Engineer: The target is a DNA-binding transcriptional ArsR family regulator from Actinomycetes; this sequence may be one domain of it: MNDTVRLTEEQAELFATWFHSLADPTRMRILNLLASGEHEMNVGDIVAALGLKQSTTSHHLKVLHDVGFVLRRREGTQTYHSVNRSCLERFPTAADMVMGRFRARSEAVSPGWLAG
The starting design is an antibody Fv, heavy chain (HC) then light chain (LC), each numbered sequentially: VH: QVQLVQSGAEVKKPGSSVKVSCKASGGTISIYRISWVRQAPGQGLEWMGWILSYRGKTNYAQKFQGRVIITADESSNTAYMELNSLKSEDTAVYYCAKLSFGILDDPNFDVFFYFAIWGQGTMVTVSS VL: DIVLTQTPLSLPVSLGDQASISCRSSQSLLDSNGNNRLHWYLQKPGQSPKLLIYKASNRASGVPDRFSGSGSGTDFTLKISRVEAEDLGVYFCSQSLEGKPFTFGAGTKLELK

Here is the predicted structure of the unmutated complex.
């Protein structure tokens, strides 16, 4: 099958923002930790698991949250972080589109509207 | 969530300049496309331009080209709009607004921009 | 610049009425992909604008199905089938045609009679 997919300006801007937010080894490690786990984590849990500084970890979580990769839930004075599974499931498609790798889109499970 | 808080009202004389600030909280201004939009009394909204600071990009509406300067300071998480050579018709409420992405629920990964978050507005009055 | 002309500028209604708001563009808003780059926002008093309809006819997430958008090219309509109190406020059309400055309609104030 030979379908040429051209990025719209909006798609390119979104994907550039996503890739920029991941262009940091520490942010990749944090996202991978949250994506691999079964439970949400507060900042202290993440700091302990990855051997990071708390202020640095909070900054990276803010960046990841701003682009929609990480969700936040407050419980009392604690904030818990989890991966946004909707974005995680859609990210490989974005990478494929940038690389010009086409495939049928009929199998995508769309999570509904996301603001980014 | 993300909030945009603008500087206070200003009264200016014709020929002078104004610089309005827009501080982001709960987010990171360098990765946002921040637009400036104004509304003169009894008039509609008028887009002035935007900045996307992590890419070093600005874009100005033709009407304001040469008179408007939009900047951002990442250390203070603040965007600025400066309008020079003020005239009485520049009397308006000036808003900063964040463009966000809407991702459509479809297999084509359709995306569109919309103005998601607005500052409270800054009244600028230009009078002799 | 693309001029968007909204009519009416003020629309007094009773709760339960149907409401209809028009937005006419000075040039076609169809892009090369066949999408109408026309969007509708509602600004309630004291609040920031919220997106209602994107690309002429698609409801944003969480928008009730009593809101519908229609039209293509230069002529667009927003309809509310039964107005509720929470629908009161100012409605703006906006265009986002690629390569053009963003522009907005003057707004339509939906208010009680």
């Amino acid at each position: 099958m030979n379908d040429t997919v051209r990025l719209t300006e909006e798609q390119a801007e979104l994907f550039a923002t996503w890739f920029h937010s991941l262009a940091d080894p520490t942010r990749m490690r944090i996202l991978n930790l949250l994506a691999s786990g079964e439970h949400e984590m507060n900042v202290g849990d993440i700091v302990a698991a990855l051997g990071l500084k708390q202020s640095t970890t909070s900054h990276h979580l803010k960046v990841l949250h701003d682009v929609g990769f990480v969700l936040r839930r407050r419980e009392g004075t604690q904030t818990y972080h989890s991966v946004n599974r909707s974005c995680l499931e859609r990210f490989p498609t974005a990478a494929d589109m940038v690389m010009g790798r086409f495939r049928a889109r009929s199998e995508a499970v769309s999570p509904g509207w996301l603001a980014g | 969530q993300v909030q945009l808080v603008q500087s206070g009202a200003e009264v200016k004389k014709p020929g002078s300049s104004v610089k309005v600030s827009c501080k982001a909280s709960g987010g990171t201004i360098s990765i946002y496309r921040i637009s400036w939009v104004r509304q003169a009394p009894g008039q509609g909204l008028e887009w002035m331009g935007w900045i996307l600071s992590y890419r070093g990009k600005t874009n100005y509406a033709q009407k304001f080209q040469g008179r408007v300067i939009i900047t951002a300071d990442e250390s203070s998480n603040t965007a600025y709009m400066e309008l020079n050579s003020l005239k009485s018709e520049d009397t308006a409420v000036y808003y900063c607004a964040k463009l966000s992405f809407g991702i459509l629920d479809d297999p084509n990964f359709d995306v569109f921009f919309y103005f998601a978050i607005w500052g409270q507005g800054t009244m600028v009055t230009v009078s002799s | 610049d693309i001029v968007l002309t909204q009519t009416p500028l003020s629309l007094p209604v009773s709760l339960g009425d149907q409401a209809s708001i028009s937005c006419r563009s000075s040039q076609s808003l169809l892009d090369s992909n066949g999408n109408n780059r026309l969007h509708w926002y509602l600004q309630k008093p004291g609040q920031s604008p919220k997106l209602l309809i994107y690309k002429a006819s698609n409801r944003a997430s969480g928008v009730p199905d009593r809101f519908s958008g229609s039209g293509s090219g230069t002529d667009f309509t927003l309809k509310i089938s039964r107005v509720e109190a929470e629908d009161l406020g100012v409605y703006f059309c906006s265009q986002s045609l690629e390569g053009k400055p963003f522009t907005f309609g003057a707004g339509t104030k939906l208010e009680l009679k």

Analyst: All the structures and binding effects we discuss are computed; none has been measured.

Engineer: The first variant is LC Y54I, in the framework beside CDR-L2. The model of the starting design can't be trusted to say what Y54 touches. Is binding to the target going down after this mutation?

Analyst: Yes, it is predicted to go down, so the starting design remains the current lead. The variant has no trustworthy pose either, so contacts can't explain the drop. Isoleucine is greasy but lacks tyrosine's ring and hydroxyl, and that loss may matter.

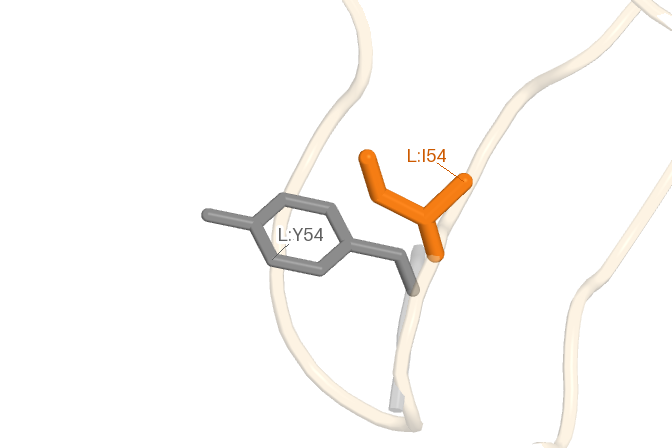
LC Y54I, with the old side chain in gray and the new one in orange, the old binder laid onto the new pose; no target residue (these would be blue) is close enough to be drawn. Dashes in these pictures mark polar contacts in a single prediction; only those that persist from model to model count as bonds in the text.

Engineer: Next is HC R55H, in CDR-H2. The lead's pose is still too uncertain to assign R55 a partner. Does the mutation favour or disfavour binding?

Analyst: It is predicted to disfavour binding, and the lead stays. The contacts of H55 are equally unclear. One possible reason is charge: arginine is reliably positive, while histidine is mostly neutral near physiological pH, and this target has many acidic residues.

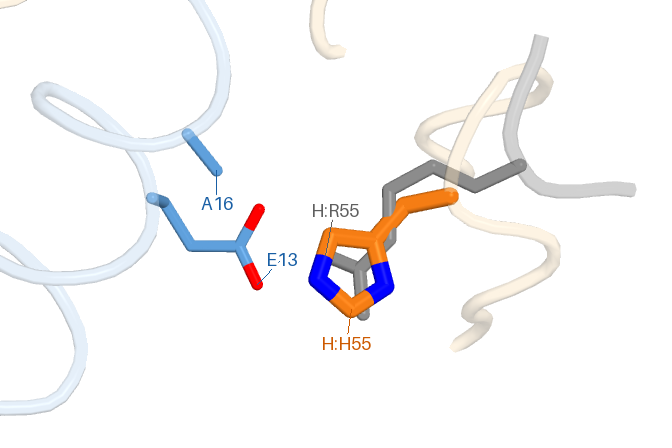
HC R55H, with E13 and A16 of the target.

Engineer: The next variant carries two mutations, HC V111N + LC A60I. V111 is in CDR-H3 and A60 in CDR-L2, and neither has a contact we can rely on. Does the binder now hold the target more or less avidly?

Analyst: Less avidly, by prediction, so the lead is unchanged. The new residues can't be placed with confidence. Swapping valine for asparagine puts a polar group where a greasy one was, which could hurt, but the two mutations came together and the loss can't be assigned to either.

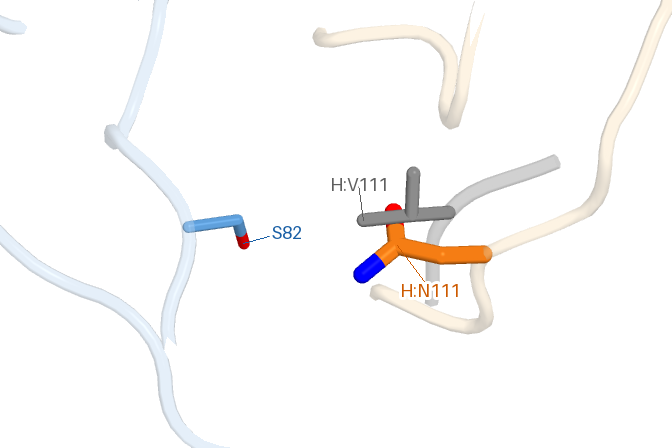
HC V111N, the old binder laid onto the new pose, with S82 of the target.

Engineer: Now HC G27D, in CDR-H1. Again, no reliable contact is known for G27. Rank it against the current lead: which binds more strongly?

Analyst: The current lead is predicted to bind more strongly, and it is kept. The pose remains uncertain, so the contacts give no explanation. Aspartate adds both a side chain and a negative charge where glycine had neither, and either could be unwelcome.

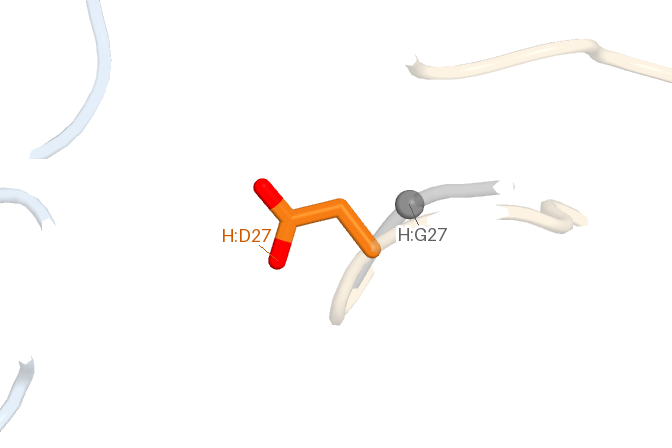
HC G27D, the old binder laid onto the new pose; no target residue is close enough to be drawn.

Engineer: Back to the light chain with LC Y54L. The original tyrosine still has no dependable contacts. Is this mutation expected to increase affinity?

Analyst: No; a decrease is expected, and the lead stays. The pose doesn't show why. Leucine, like isoleucine before it, is greasy but has no ring or hydroxyl, so the two results together hint that tyrosine offers something an aliphatic side chain doesn't.

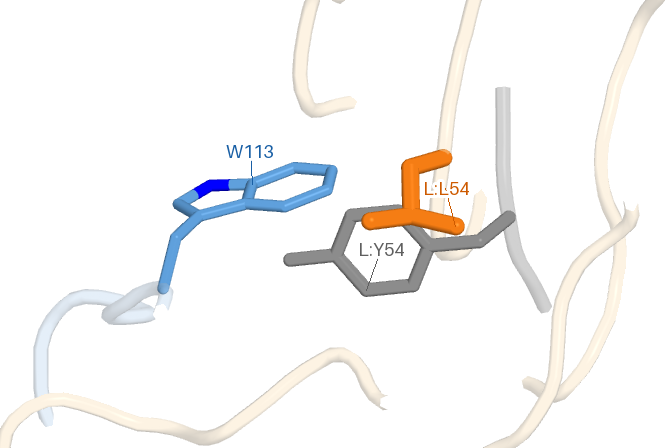
LC Y54L, with W113 of the target.

Engineer: HC Y32I is next, in CDR-H1. Y32 has no contact we can trust in the lead. Does binding go down with this mutation?

Analyst: No, it is predicted to go up, and this variant becomes the current lead. Its model is also clear enough to read contacts from. Even so, I32 itself makes no steady contact with the target, so the contacts don't explain the gain. Perhaps a smaller, fully greasy side chain simply suits this loop better.

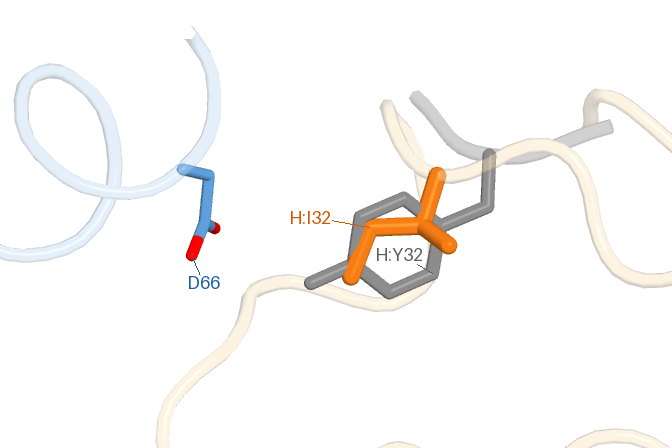
HC Y32I, with D66 of the target.

Engineer: On that new lead comes HC G26V, also in CDR-H1. G26 lies only lightly against the target's K62, H65, D66 and R72. Does valine favour or disfavour binding?

Analyst: It is predicted to disfavour binding, so the Y32I design stays in front. The variant's pose can no longer be trusted, and V26 has no contacts to report. Valine is bulkier and less flexible than glycine, which may be a poor match for a spot this close to the target.

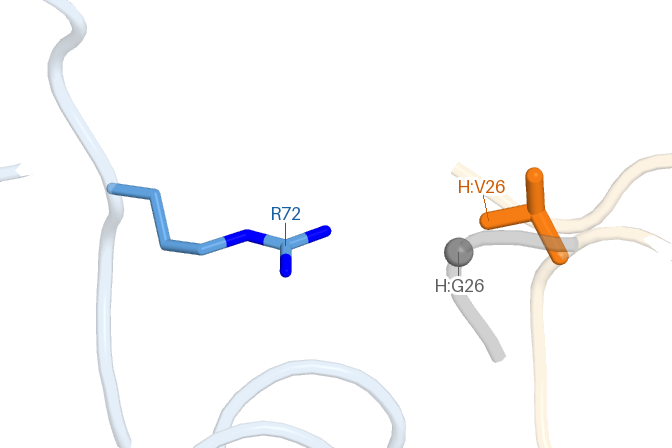
HC G26V, with R72 of the target.

Engineer: Now the middle of CDR-H3, with HC F109Y. F109 sits against the target's F15, W18, R90, T93, A94 and M97, and its backbone hydrogen-bonds to Q11. Does the tyrosine variant bind more or less avidly?

Analyst: Much less avidly, according to the prediction, and the lead is kept. The reliable pose is lost, so Y109 can't be assigned any contacts. Tyrosine is phenylalanine plus a hydroxyl, so the likely problem is a polar group among largely greasy neighbours.

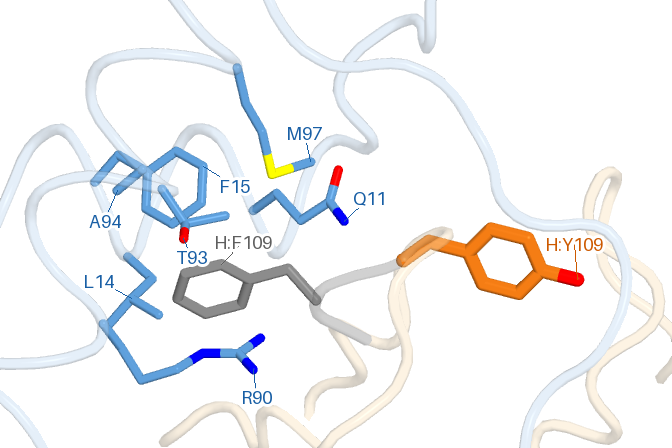
HC F109Y, the variant laid onto the earlier design's pose, with Q11, F15, R90, T93, A94 and M97 among the target residues.

Engineer: Same position, different side chain: HC F109L. The starting contacts are the ones just listed. Rank it against the current lead.

Analyst: The leucine variant is predicted to be stronger, and it takes over as the current lead. L109 keeps the backbone hydrogen bond to Q11 and still rests on F15, R90, T93, A94 and M97, giving up only W18. Nearby, HC I103 gains contact with R90, while HC N108 loses a backbone hydrogen bond to Q11. Leucine is smaller than phenylalanine but just as free of polar groups, which probably suits this patch.

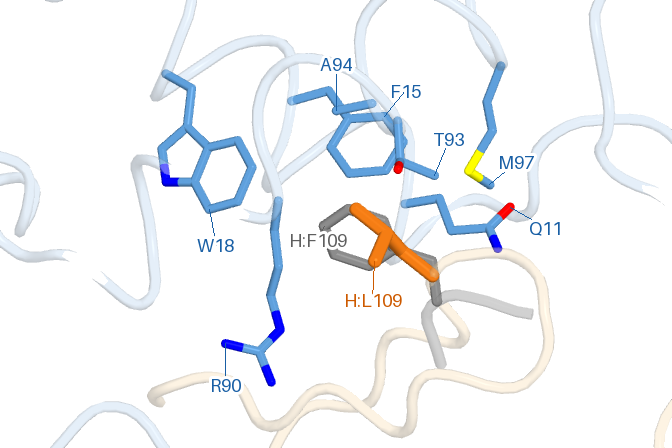
HC F109L, with Q11, F15, W18, R90, T93, A94 and M97 of the target.

Engineer: Two residues earlier in CDR-H3 is HC P107E. P107 leans on the target's R103, A104 and R105. Is glutamate expected to increase affinity?

Analyst: No; a large decrease is expected, so the F109L design remains the lead. E107 touches only R103, and despite the opposite charges no salt bridge appears between them. Elsewhere HC D106 gains one with R90, but HC K98 and S100 lose their hydrogen bonds to the backbone of G116, and HC F101 loses its backbone pairing with A115. Exchanging a compact, uncharged residue for a charged one seems to cost more than it returns.

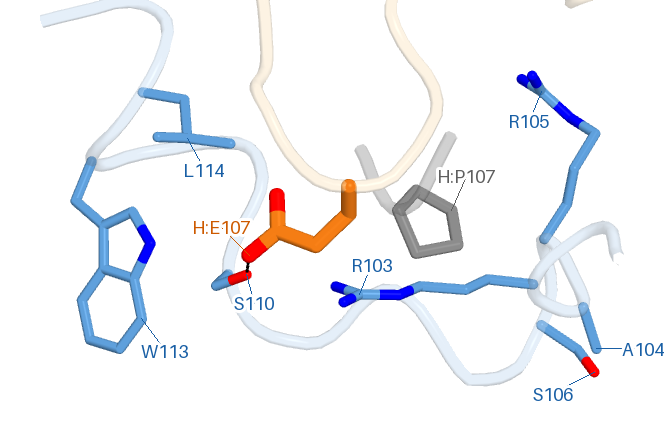
HC P107E, with R103, A104, R105, W113 and L114 among the target residues.

Engineer: HC V111A comes next, in CDR-H3. V111 packs against the target's E10, Q11, L14 and F15. Does binding go down?

Analyst: Yes, it is predicted to go down by a large margin, and the lead holds. A111 reaches only E10. HC I31 gains contact with V63, but HC I103 loses R90 and HC P107 loses A104. The simplest reading is lost greasy bulk: alanine is too small to cover what valine covered. The earlier asparagine variant, though it carried a second mutation, also lacked that greasy surface.

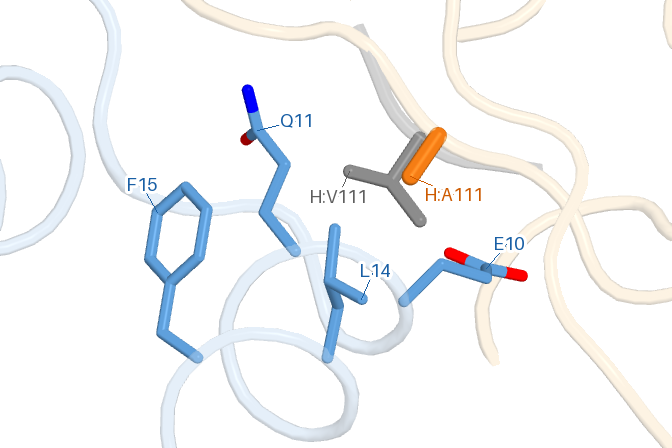
HC V111A, with E10, Q11, L14 and F15 of the target.

Engineer: Near the end of CDR-H3 is HC Y114K. Y114 packs on the target's L114, and its side chain hydrogen-bonds to the backbone of A115. Does lysine favour or disfavour binding?

Analyst: It strongly disfavours binding in the prediction, so the lead is unchanged. K114 only grazes L114 and A115, and the hydrogen bond is gone. HC I103 also loses its backbone pairing with W113. A charged, flexible chain is probably a poor substitute for an aromatic ring against a leucine.

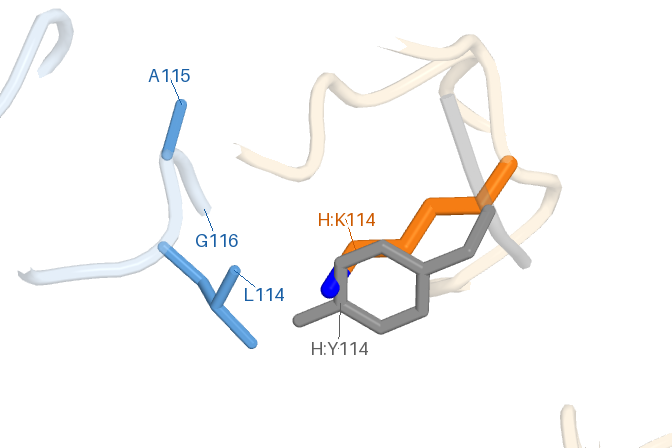
HC Y114K, with L114, A115 and G116 of the target.

Engineer: Then a greasy alternative at that position, HC Y114L. The tyrosine's contacts are the same two, L114 and A115. More or less avid?

Analyst: Less avid, by prediction, and the lead stays. L114 of the binder makes no steady contact with the target. HC F112 and LC L51 both come off the target's L114, and HC S100 loses its hydrogen bond to the backbone of G116. Leucine is greasy, but it has neither the ring nor the hydroxyl, so greasiness alone appears not to be enough.

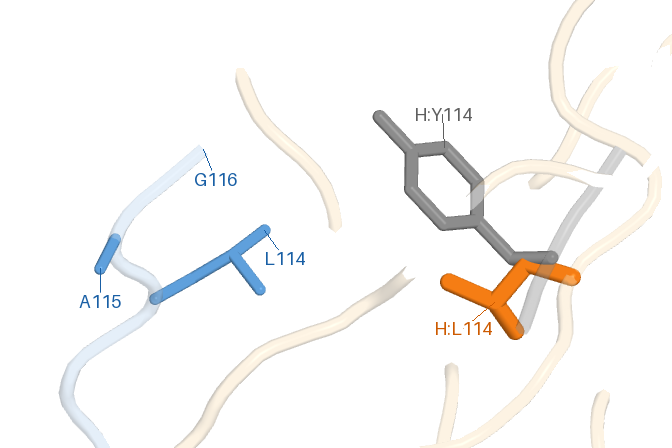
HC Y114L, with L114, A115 and G116 of the target.

Engineer: Another double variant: HC T28V + F101Y. T28, in CDR-H1, hydrogen-bonds to the target's K62 and D66. F101, in CDR-H3, packs on L14, W18, W113 and A115 and pairs backbone to backbone with A115. How does it rank against the current lead?

Analyst: The double variant is predicted to be stronger, and it becomes the current lead. V28 gives up its side-chain hydrogen bonds but rests on H59, K62 and V63, and its backbone still bonds to D66. Y101 keeps the A115 pairing and its packing on L14, W18 and A115, loses W113, and adds side-chain hydrogen bonds to W18 and the backbone of V67. The new hydroxyl may well help, but with both mutations made together, neither can be given the credit.

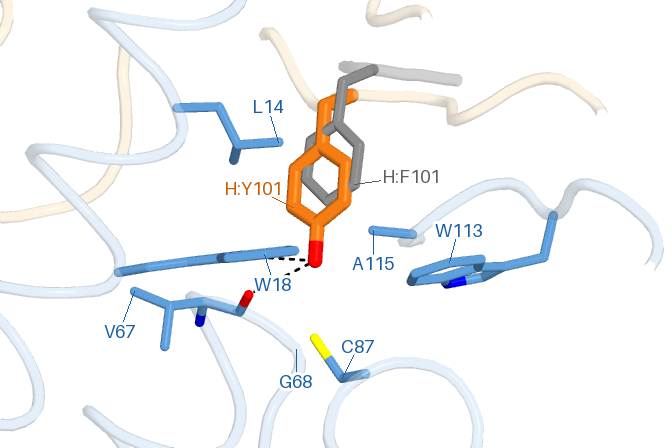
HC F101Y, with L14, W18, V67, W113 and A115 among the target residues.

Engineer: On that lead, HC G27R + Y114H. G27 lightly touches the target's K62 and D66, and Y114 still holds L114 and the backbone of A115. Is an increase in affinity expected?

Analyst: No; a large decrease is expected, and the T28V + F101Y design stays in the lead. The pose is no longer reliable, so neither new residue has contacts to compare. Arginine brings bulk and a positive charge close to K62, and histidine is a smaller, more polar ring than tyrosine. Either could be to blame.

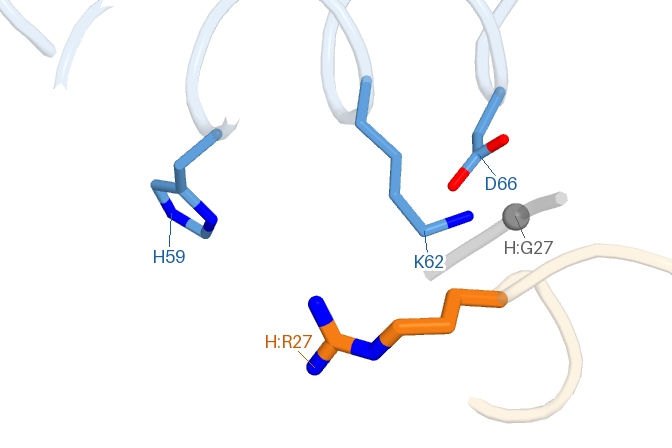
HC G27R, with H59, K62 and D66 of the target.

Engineer: Now HC D105E, in CDR-H3. D105 packs on the target's P111, and its side chain hydrogen-bonds to the backbone of G112. Is binding going down?

Analyst: No, it is predicted to stay about level, so the current lead is kept. E105 moves to V109 and loses the bond to G112, while LC E98 gains contact with E10. The charge is the same and the chain only slightly longer, which fits so small an effect.

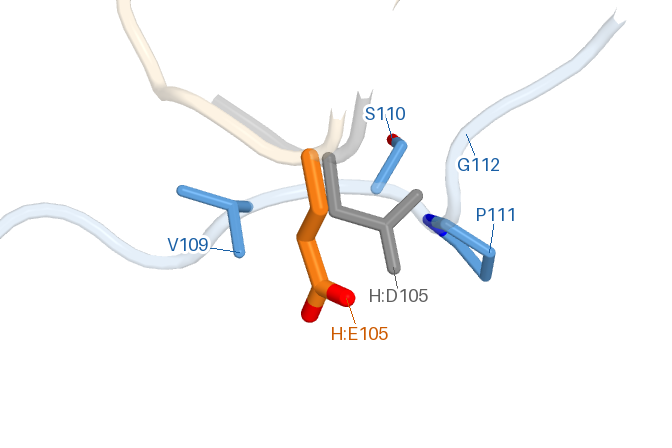
HC D105E, with V109, S110, P111 and G112 of the target.

Engineer: Which design ends up in front?

Analyst: The one carrying HC T28V, Y32I, F101Y and F109L. It is predicted to bind far better than the starting design, though its modelled interface is only moderately confident. Its sequence, heavy chain then light: VH: QVQLVQSGAEVKKPGSSVKVSCKASGGVISIIRISWVRQAPGQGLEWMGWILSYRGKTNYAQKFQGRVIITADESSNTAYMELNSLKSEDTAVYYCAKLSYGILDDPNLDVFFYFAIWGQGTMVTVSS VL: DIVLTQTPLSLPVSLGDQASISCRSSQSLLDSNGNNRLHWYLQKPGQSPKLLIYKASNRASGVPDRFSGSGSGTDFTLKISRVEAEDLGVYFCSQSLEGKPFTFGAGTKLELK

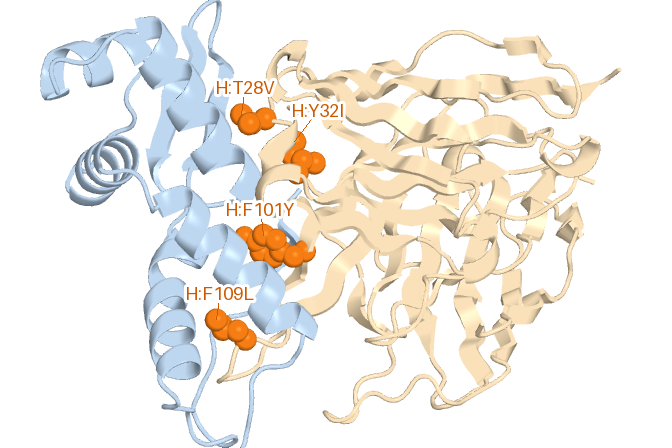
The whole final complex, with the target in pale blue, the binder in pale orange and the side chains that differ from the start as orange spheres.

Engineer: So what does this target want from a binder?

Analyst: The predictions favor a CDR-H3 that does most of the work with greasy and aromatic side chains. At HC 109, facing F15, A94 and M97, they favor leucine over phenylalanine, and tyrosine fares badly. At HC 111, keep valine; alanine is too small, and asparagine also lost, though in company. At HC 114, keep tyrosine, which both packs on the target's L114 and bonds to the backbone of A115. Lysine and leucine each fall short there, and histidine failed alongside another mutation. At HC 107, proline is preferred to glutamate, even with arginines nearby.

Engineer: And outside that loop?

Analyst: In CDR-H1, isoleucine at HC 32 is favored, for reasons the contacts leave open. Glycine looks best left alone at HC 26 and 27, with the arginine result at 27 clouded by its partner. Valine at 28 and tyrosine at 101 arrived together, so treat them as a pair. The target's acidic E13 is met by HC R33, R55 and K57, and E10 by LC R37, so positive side chains belong there; the loss with R55H agrees. LC Y54 packs on the target's L114 in the final model, and both aliphatic replacements did worse. HC 105 tolerates either acid. One untested concern is LC E98, whose negative charge sits close to the target's E9 and E10, although it also hydrogen-bonds to their backbone. In short, avoid polar groups in the greasy patch, lost bulk at HC 111, and anything but tyrosine at HC 114.